Editing a nanobody against a GIY-YIG domain-containing protein

The target is a GIY-YIG domain-containing protein from Bacteria candidate phyla.

Target sequence: MPFVYILKSLKDGRYYIGSTINIQQRLKSHQDGYNHSTKRMGRLELVLYQEYDTIQKARKIEIKLKRLKRHDYIDKIVKDGHINIRP

Starting nanobody, numbered sequentially along the chain: EVQLQESGGGLVQAGGSLRLSCAASGRTFSLYIIGWFRQAPGKEREFVAEIYQSGVTTYYADSVKGRFTISRDNAKNTVYLQMNSLKPEDTAVYYCAAREVGRRDYAYWGQGTQVTVSS

Structure prediction before any mutation:
């Protein structure tokens, strides 16, 4: 199942945006307290994920979210619990 | 599934403080995002604060920022709302609620606890 997901740094609040076909491993890693995808961001917490029909659509959404380059806009998406951006 | 019970409500004077507790039963409590909501008579229920699974990521309504603090103790299956500098407009029934990360809606709700702030 393709997903777009958003992690938040527990150290400084920066967001990491990605896509995956195996969100269950991400949830298990979060449940176990190990979201160490980058050294520079410290520990990460999963704050949002959303399913898409294909990995290609998920990658397009990931790219669009990264292009926003706005922490406050990602804050709003996370608070809404839903990504409304079209592929 | 998770079951939630609020406690700690009461009558307090303006400027005072109160700490609410949300106790949870169920073996998956630590996997939920926990939020506090409130509803004053004649008004719609409104978001107050939420706290993510680790206890580090939090979000607040603008009306309570700087005055309220949400925290959680996963070992005790409990979430707290520390309410300082209380105002009469904070008077409401306060509810705790739980949602999964990836879900927009809060699926599980407590029964509520009354907070009354007198001038």
């Amino acid at each position: 199942m393709p997903f777009v997901y958003i992690l938040k740094s527990l150290k400084d609040g920066r967001y990491y945006i990605g896509s995956t076909i195996n969100i269950q491993q991400r949830l298990k890693s979060h449940q176990d307290g190990y979201n160490h995808s980058t050294k520079r961001m410290g520990r990460l917490e999963l704050v949002l994920y959303q399913e898409y029909d294909t990995i290609q659509k998920a990658r397009k959404i990931e790219i669009k979210l990264k292009r926003l380059k706005r922490h406050d806009y990602i804050d709003k998406i996370v608070k809404d619990g839903h990504i409304n951006i079209r592929p | 599934e998770v079951q939630l019970q609020e406690s700690g409500g009461g009558l307090v004077q303006a400027g005072g403080s109160l700490r609410l507790s949300c106790a949870a039963s169920g073996r998956t409590f630590s996997l939920y995002i926990i939020g506090w909501f409130r509803q004053a008579p004649g008004k719609e229920r409104e978001f107050v604060a939420e706290i993510y699974q680790s206890g580090v990521t939090t979000y607040y309504a603008d009306s309570v920022k700087g005055r309220f603090t949400i925290s959680r103790d996963n070992a005790k299956n409990t979430v707290y709302l520390q309410m300082n500098s209380l105002k009469p407009e904070d008077t409401a029934v306060y509810y705790c609620a739980a949602r999964e990360v990836g879900r927009r809606d809060y699926a599980y709700w407590g029964q509520g606890t009354q907070v009354t702030v007198s001038s």

All structures and outcomes here are computed predictions about the binding interface, not measurements.

What happens when the binder's CDR2 takes p.Tyr52Asp and p.Tyr59Phe together?

Prediction: The variant is far less likely to bind, by the model. In the parent sequence, Tyr52 lies against the target's Glu45 and Val47, while Tyr59 hydrogen bonds to target Tyr15 and rests on Val78 and Lys79. The variant has no reliable placement. Aspartate could repel Glu45, and phenylalanine lacks a hydrogen-bonding hydroxyl, but the two effects cannot be separated.

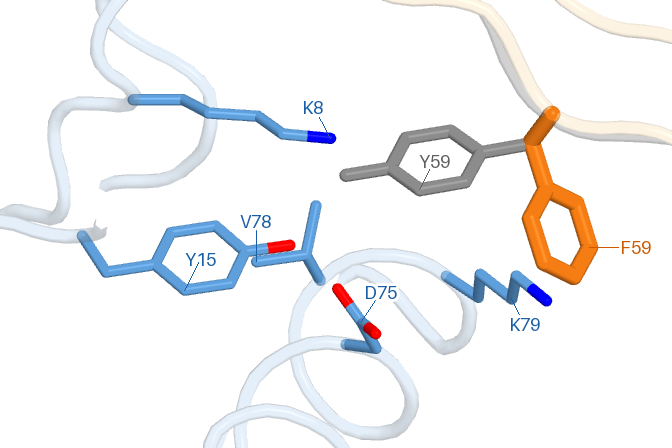
The p.Tyr59Phe edit on the parent's pose near target Tyr15, Val78 and Lys79, with the old side chain gray, the new one orange and target residues blue. Here and below, any dashes link polar atoms that lie close in one sampled model; the text counts only contacts that most of the models share.

How do p.Gly102Ala and p.Arg104Lys fare in CDR3?

Prediction: Binding becomes much less likely in the model. The binder's Gly102 only grazes target Tyr49, and its Arg104 leans on target His82. After the edits, the model cannot settle on a pose. Alanine restricts the backbone, and lysine keeps the charge but loses arginine's flat guanidinium group, so either might matter.

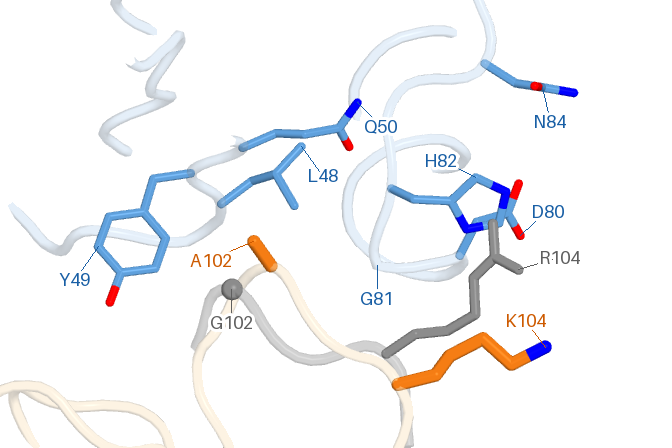
The p.Gly102Ala and p.Arg104Lys edits with target Tyr49 and His82.

What about p.Val101Met with p.Gly102Trp, side by side in CDR3?

Prediction: The model rates this pair far less likely to bind. The binder's Val101 sits on a target strand, touching Leu46, Val47 and Tyr49. Both replacements are larger and may crowd that close fit, although the variant's placement is too uncertain to show it.

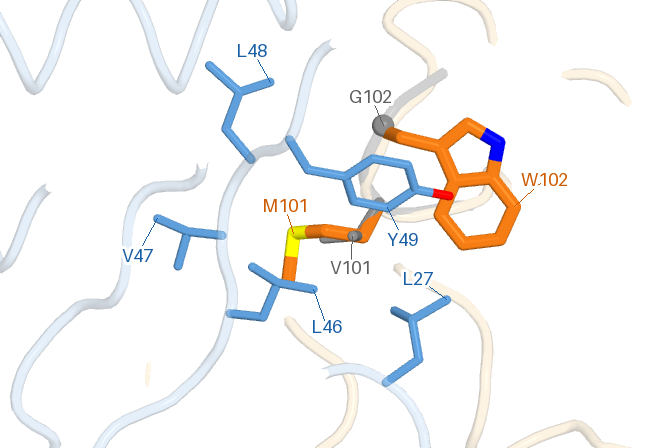
The p.Val101Met and p.Gly102Trp edits on the parent's pose, beside target Leu46, Val47 and Tyr49.

What follows from p.Ser54Tyr in CDR2 and p.Gly102Met in CDR3?

Prediction: This variant is less likely to bind, by the model. The binder's Ser54 hydrogen bonds to target Glu45 through both backbone and side-chain interactions. Tyrosine carries its hydroxyl much farther out and probably cannot copy that geometry. No dependable pose emerges, and the methionine may share responsibility.

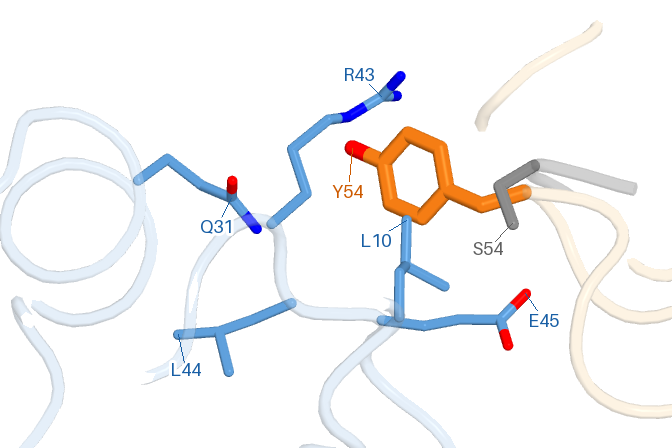
The p.Ser54Tyr edit among target Leu10, Arg43 and Glu45.

What does p.Arg99Met do on its own in CDR3?

Prediction: It leaves the nanobody much less likely to bind in the model. The binder's Arg99 has no stable contact with the target, yet with methionine the complex is no longer clearly defined. The contacts do not explain this. Arginine may support the loop's shape or contribute a useful charge.

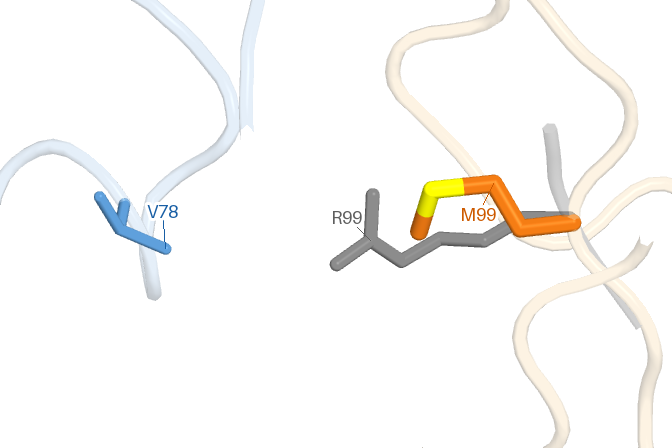
The p.Arg99Met edit on the parent's pose, with target Val78.

How does the model respond to p.Tyr52Phe in CDR2 with p.Glu100Asp in CDR3?

Prediction: The design is more likely to bind, by the model, and becomes the parent sequence. At binder position 52, the ring trades contact with target Glu45 for Val78 while keeping Val47, nonpolar company that suits phenylalanine. The binder's Glu100 has no lasting partner, whereas the shorter Asp100 hydrogen bonds to target Tyr49. Either edit, or both, could account for the gain.

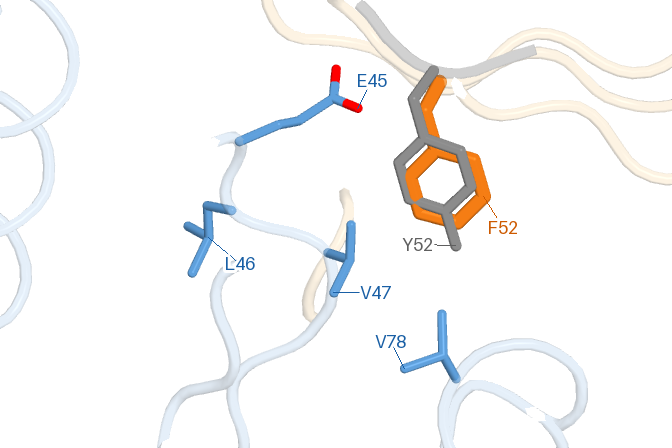
The p.Tyr52Phe edit with target Glu45, Val47 and Val78.

With Phe52 and Asp100 carried forward, what comes of p.Gly55Tyr in CDR2?

Prediction: The modelled chance of binding falls sharply. The binder's Gly55 makes no regular target contact, and the tyrosine variant cannot be placed with confidence. Glycine can adopt backbone angles that other residues find costly, so it may be shaping the turn that presents Ser54 to target Glu45.

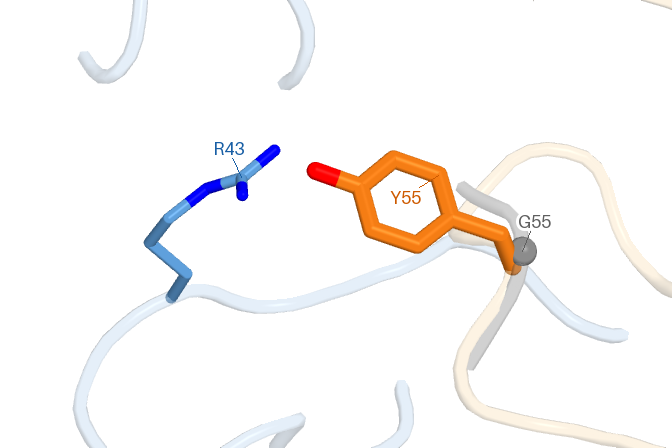
The p.Gly55Tyr edit on the parent's pose, near target Arg43.

Where does p.Gly102Arg in CDR3 lead?

Prediction: By the model, the variant is less likely to bind. Where the binder's glycine merely brushes target Tyr49, arginine packs against it, so an added contact does not guarantee a better design. The contacts leave the loss unexplained, though the loop may prefer glycine's flexibility.

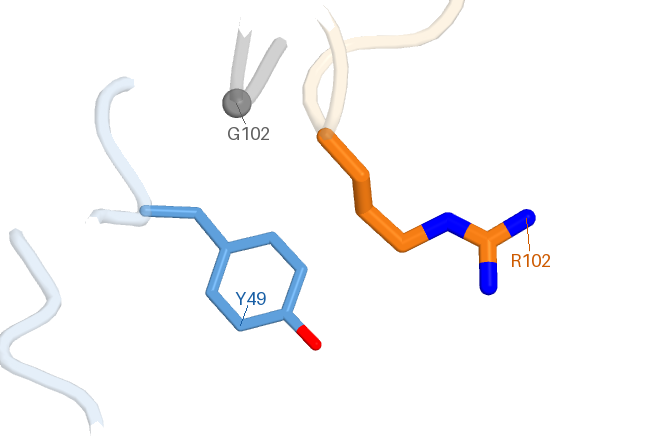
The p.Gly102Arg edit beside target Tyr49.

What is the effect of p.Phe52Leu in CDR2?

Prediction: A large drop in the predicted likelihood of binding follows. The binder's Phe52 rests on target Val47 and Val78, but leucine yields no trustworthy pose. Both side chains are hydrophobic, which suggests that this position also needs the breadth and flatness of an aromatic ring.

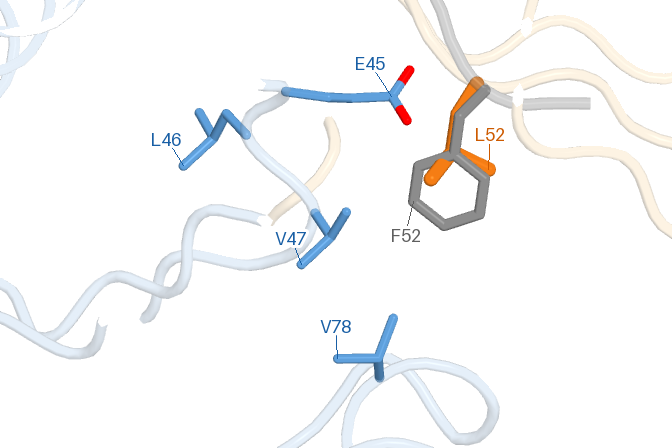
The p.Phe52Leu edit with target Glu45, Val47 and Val78.

How do p.Ser54Pro and p.Gly55Ile fare together in CDR2?

Prediction: The pair is far less likely to bind, according to the model, which finds no convincing arrangement. Proline has neither the backbone NH nor the hydroxyl that the binder's Ser54 can offer target Glu45. Isoleucine also stiffens the neighboring position, so both edits may disturb the turn.

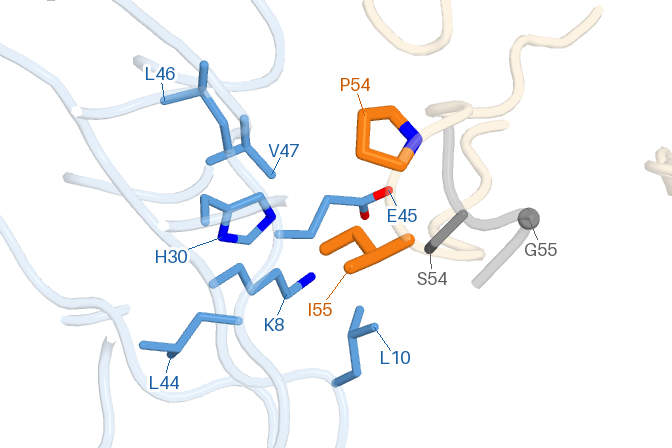
The p.Ser54Pro and p.Gly55Ile edits on the parent's pose, near target Leu10, Leu44 and Glu45.

What if p.Phe52Tyr in CDR2 accompanies p.Val101Asp in CDR3?

Prediction: Binding is much less likely, by the model. The binder's Phe52 touches target Val47 and Val78, and its Val101 touches Leu46, Val47 and Tyr49, while the variant's contacts are unresolved. Since the starting design holds a pose with Tyr52, aspartate is the likelier cause, putting charge against a largely nonpolar surface. This trial does not isolate it, however.

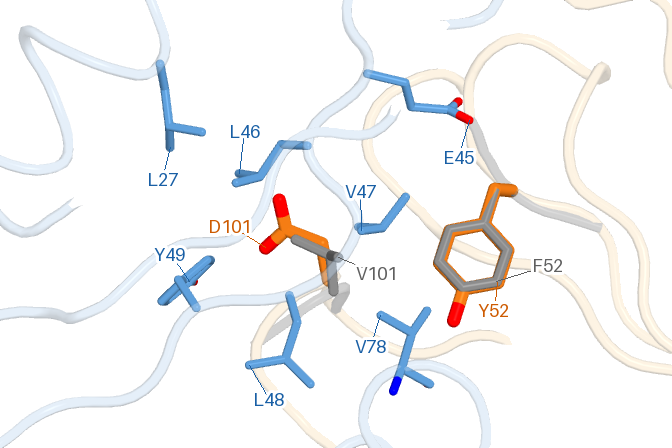
The p.Phe52Tyr and p.Val101Asp edits on the parent's pose, with target Leu46, Val47, Tyr49 and Val78.

What happens with p.Ser54Val alone in CDR2?

Prediction: The model finds the nanobody far less likely to bind. A well-defined pose gives way to an uncertain one. Valine cannot supply the side-chain hydrogen bond from the binder's Ser54 to target Glu45, and its branching may crowd the backbone interaction. A small, polar side chain appears to matter here.

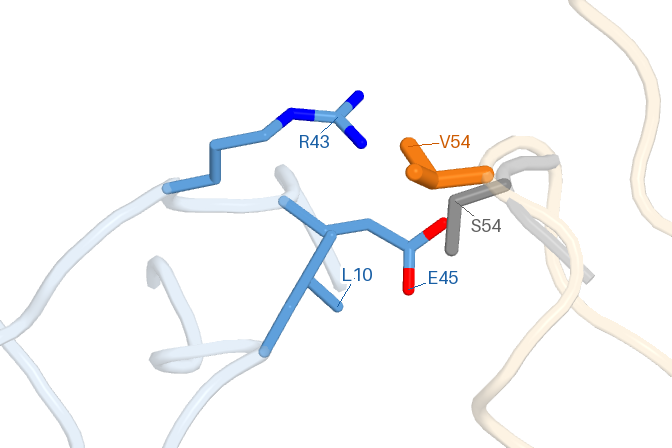
The p.Ser54Val edit on the parent's pose, near target Leu10, Arg43 and Glu45.

What do p.Phe52Met and p.Tyr59Asp do in CDR2?

Prediction: Together they make binding far less likely in the model. The edits remove two binder rings, Phe52 from target Val47 and Val78, and Tyr59 from target Val78 and Lys79. No firm pose remains. Flexible methionine and short, charged aspartate plausibly cover these surfaces poorly, though their shares are unknown.

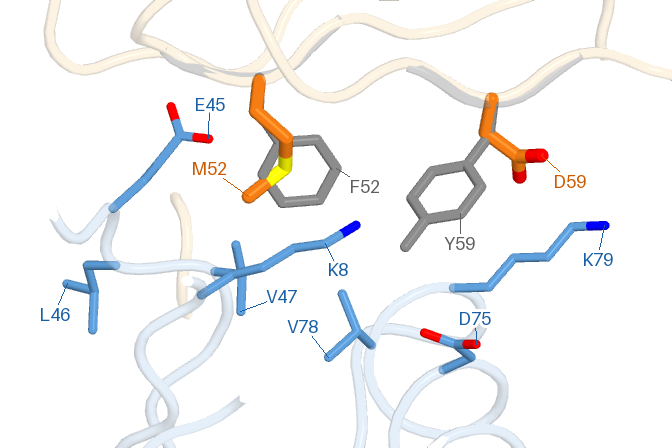
The p.Phe52Met and p.Tyr59Asp edits on the parent's pose, with target Val47, Val78 and Lys79.

How does p.Gln53Leu in CDR2 combine with p.Gly102Tyr in CDR3?

Prediction: The result is much less likely to bind, by the model. The binder's Gln53 makes a backbone hydrogen bond to target Glu45, which leucine could in principle keep, but the variant is not reliably positioned. Replacing Gly102 beside target Tyr49 has already proved costly with arginine, so this result says little about leucine itself.

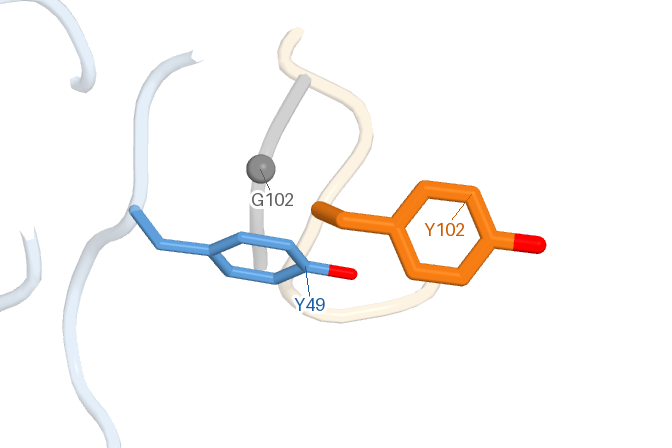
The p.Gly102Tyr edit next to target Tyr49.

What comes of p.Tyr59Asn in CDR2 and p.Asp100Ser in CDR3?

Prediction: The predicted likelihood of binding drops steeply. In the parent sequence, Tyr59 lies on target Val78 and Lys79, and Asp100 hydrogen bonds to target Tyr49. Both replacements are smaller and may fall short of those partners, but the model offers no secure pose in which to check.

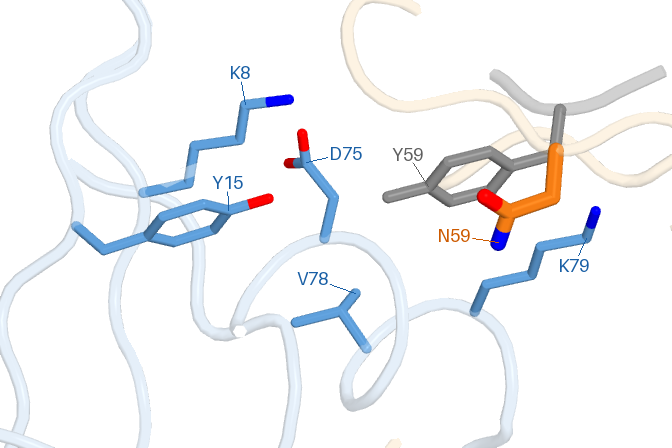
The p.Tyr59Asn edit near target Tyr15, Val78 and Lys79.

How do p.Ser54Thr in CDR2 and p.Val101Ile in CDR3 turn out?

Prediction: The variant is far less likely to bind, by the model, and its placement is unclear. Each edit adds just one carbon. Threonine keeps a hydroxyl for target Glu45, and isoleucine remains hydrophobic for target Leu46, Val47 and Tyr49. At least one of these sites therefore seems sensitive to shape as well as chemistry.

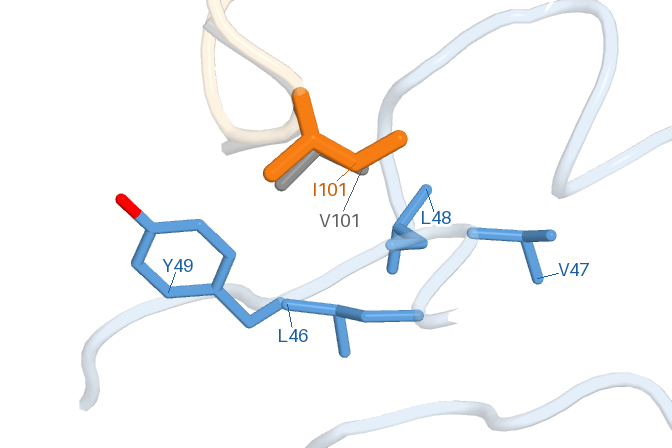
The p.Val101Ile edit against target Leu46, Val47, Leu48 and Tyr49.

What follows when CDR3 takes p.Asp100Glu and p.Gly102Gln?

Prediction: In the model, binding becomes much less likely. The binder's Asp100 hydrogen bonds to target Tyr49, which its Gly102 skims, and the variant has no credible pose. Glutamate makes no such bond in the starting design, so its extra length may be unhelpful. Losing glycine could contribute as well.

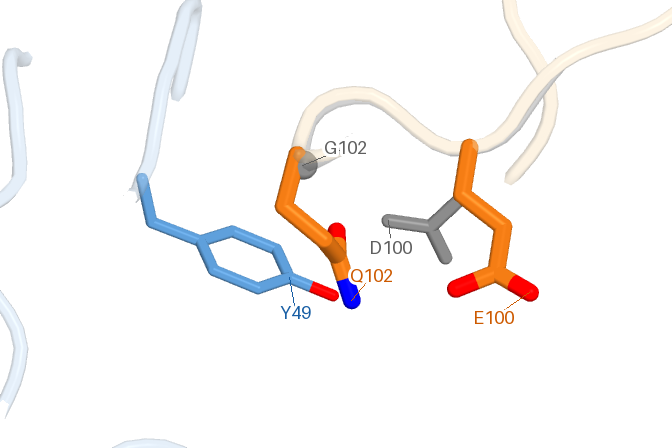
The p.Asp100Glu and p.Gly102Gln edits on the parent's pose, beside target Tyr49.

What does p.Gln53Trp do in CDR2?

Prediction: The design is far more likely to bind, by the model, and the edit is kept. Trp53 retains glutamine's backbone hydrogen bond to target Glu45. It also packs against target Leu7, Leu44, Glu45 and Leu46 on the strands and Leu27 and Gln31 on a helix. Its broad indole ring probably fills a leucine-rich hollow that glutamine leaves unused.

The pose shifts as well. The binder's Leu31 in CDR1 now meets target Ile23 and Tyr49. Its Phe52 moves from target Val47 and Val78 onto Glu45, and its Tyr59 leaves Val78. The gain may thus reflect the whole rearranged interface.

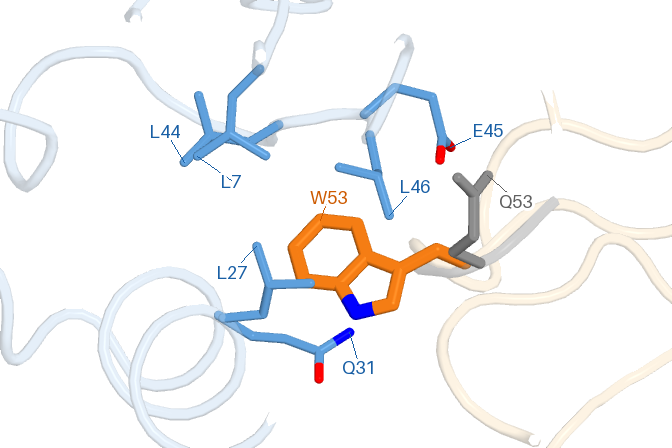
The p.Gln53Trp edit, with the old binder laid onto the new pose, among target Leu7, Leu27, Gln31, Leu44, Glu45 and Leu46.

The best design overall carries p.Tyr52Phe, p.Gln53Trp and p.Glu100Asp. By the model, it is far more likely to bind than the starting nanobody, and its interface is predicted with confidence.

Final sequence: EVQLQESGGGLVQAGGSLRLSCAASGRTFSLYIIGWFRQAPGKEREFVAEIFWSGVTTYYADSVKGRFTISRDNAKNTVYLQMNSLKPEDTAVYYCAARDVGRRDYAYWGQGTQVTVSS

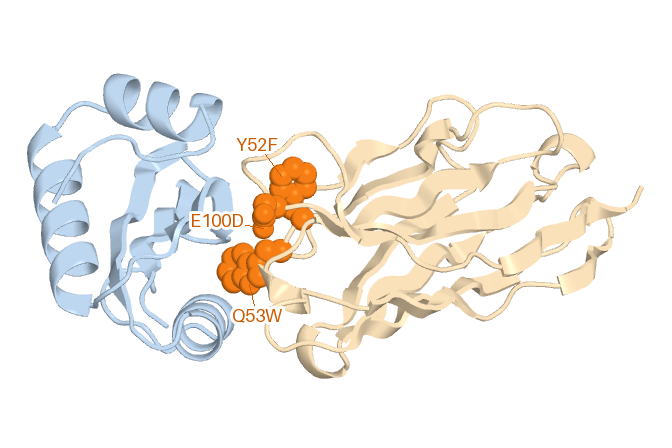
The whole final complex, with the target pale blue, the binder pale orange and the side chains that differ from the start as orange spheres.

What, then, does this target want from a binder? The predictions favor a close fit along its strand from Leu44 to Tyr49. In the binder's CDR2, they favor tryptophan at 53 to reach the target's leucines, an aromatic ring at 52, and small, polar Ser54, which joins Trp53 and Thr57 in hydrogen bonding to target Glu45. The binder's Val56 covers target Leu10 and Arg43.

In CDR3, the predictions favor short, acidic Asp100 for a hydrogen bond to target Tyr49, and compact, hydrophobic Val101 against target Val47, Leu48 and Tyr49. CDR1 completes the interface, with Leu31 on target Ile23 and Tyr49 and a backbone hydrogen bond from Arg27 to target Gln24.

The predictions argue against losing the ring at binder position 52, enlarging Ser54, or replacing Gly55, Arg99 or Gly102, even though those last three hardly touch the target. Changes to the binder's Tyr59, Val101 and Arg104 also fare poorly, but only alongside other edits, so that warning is less certain.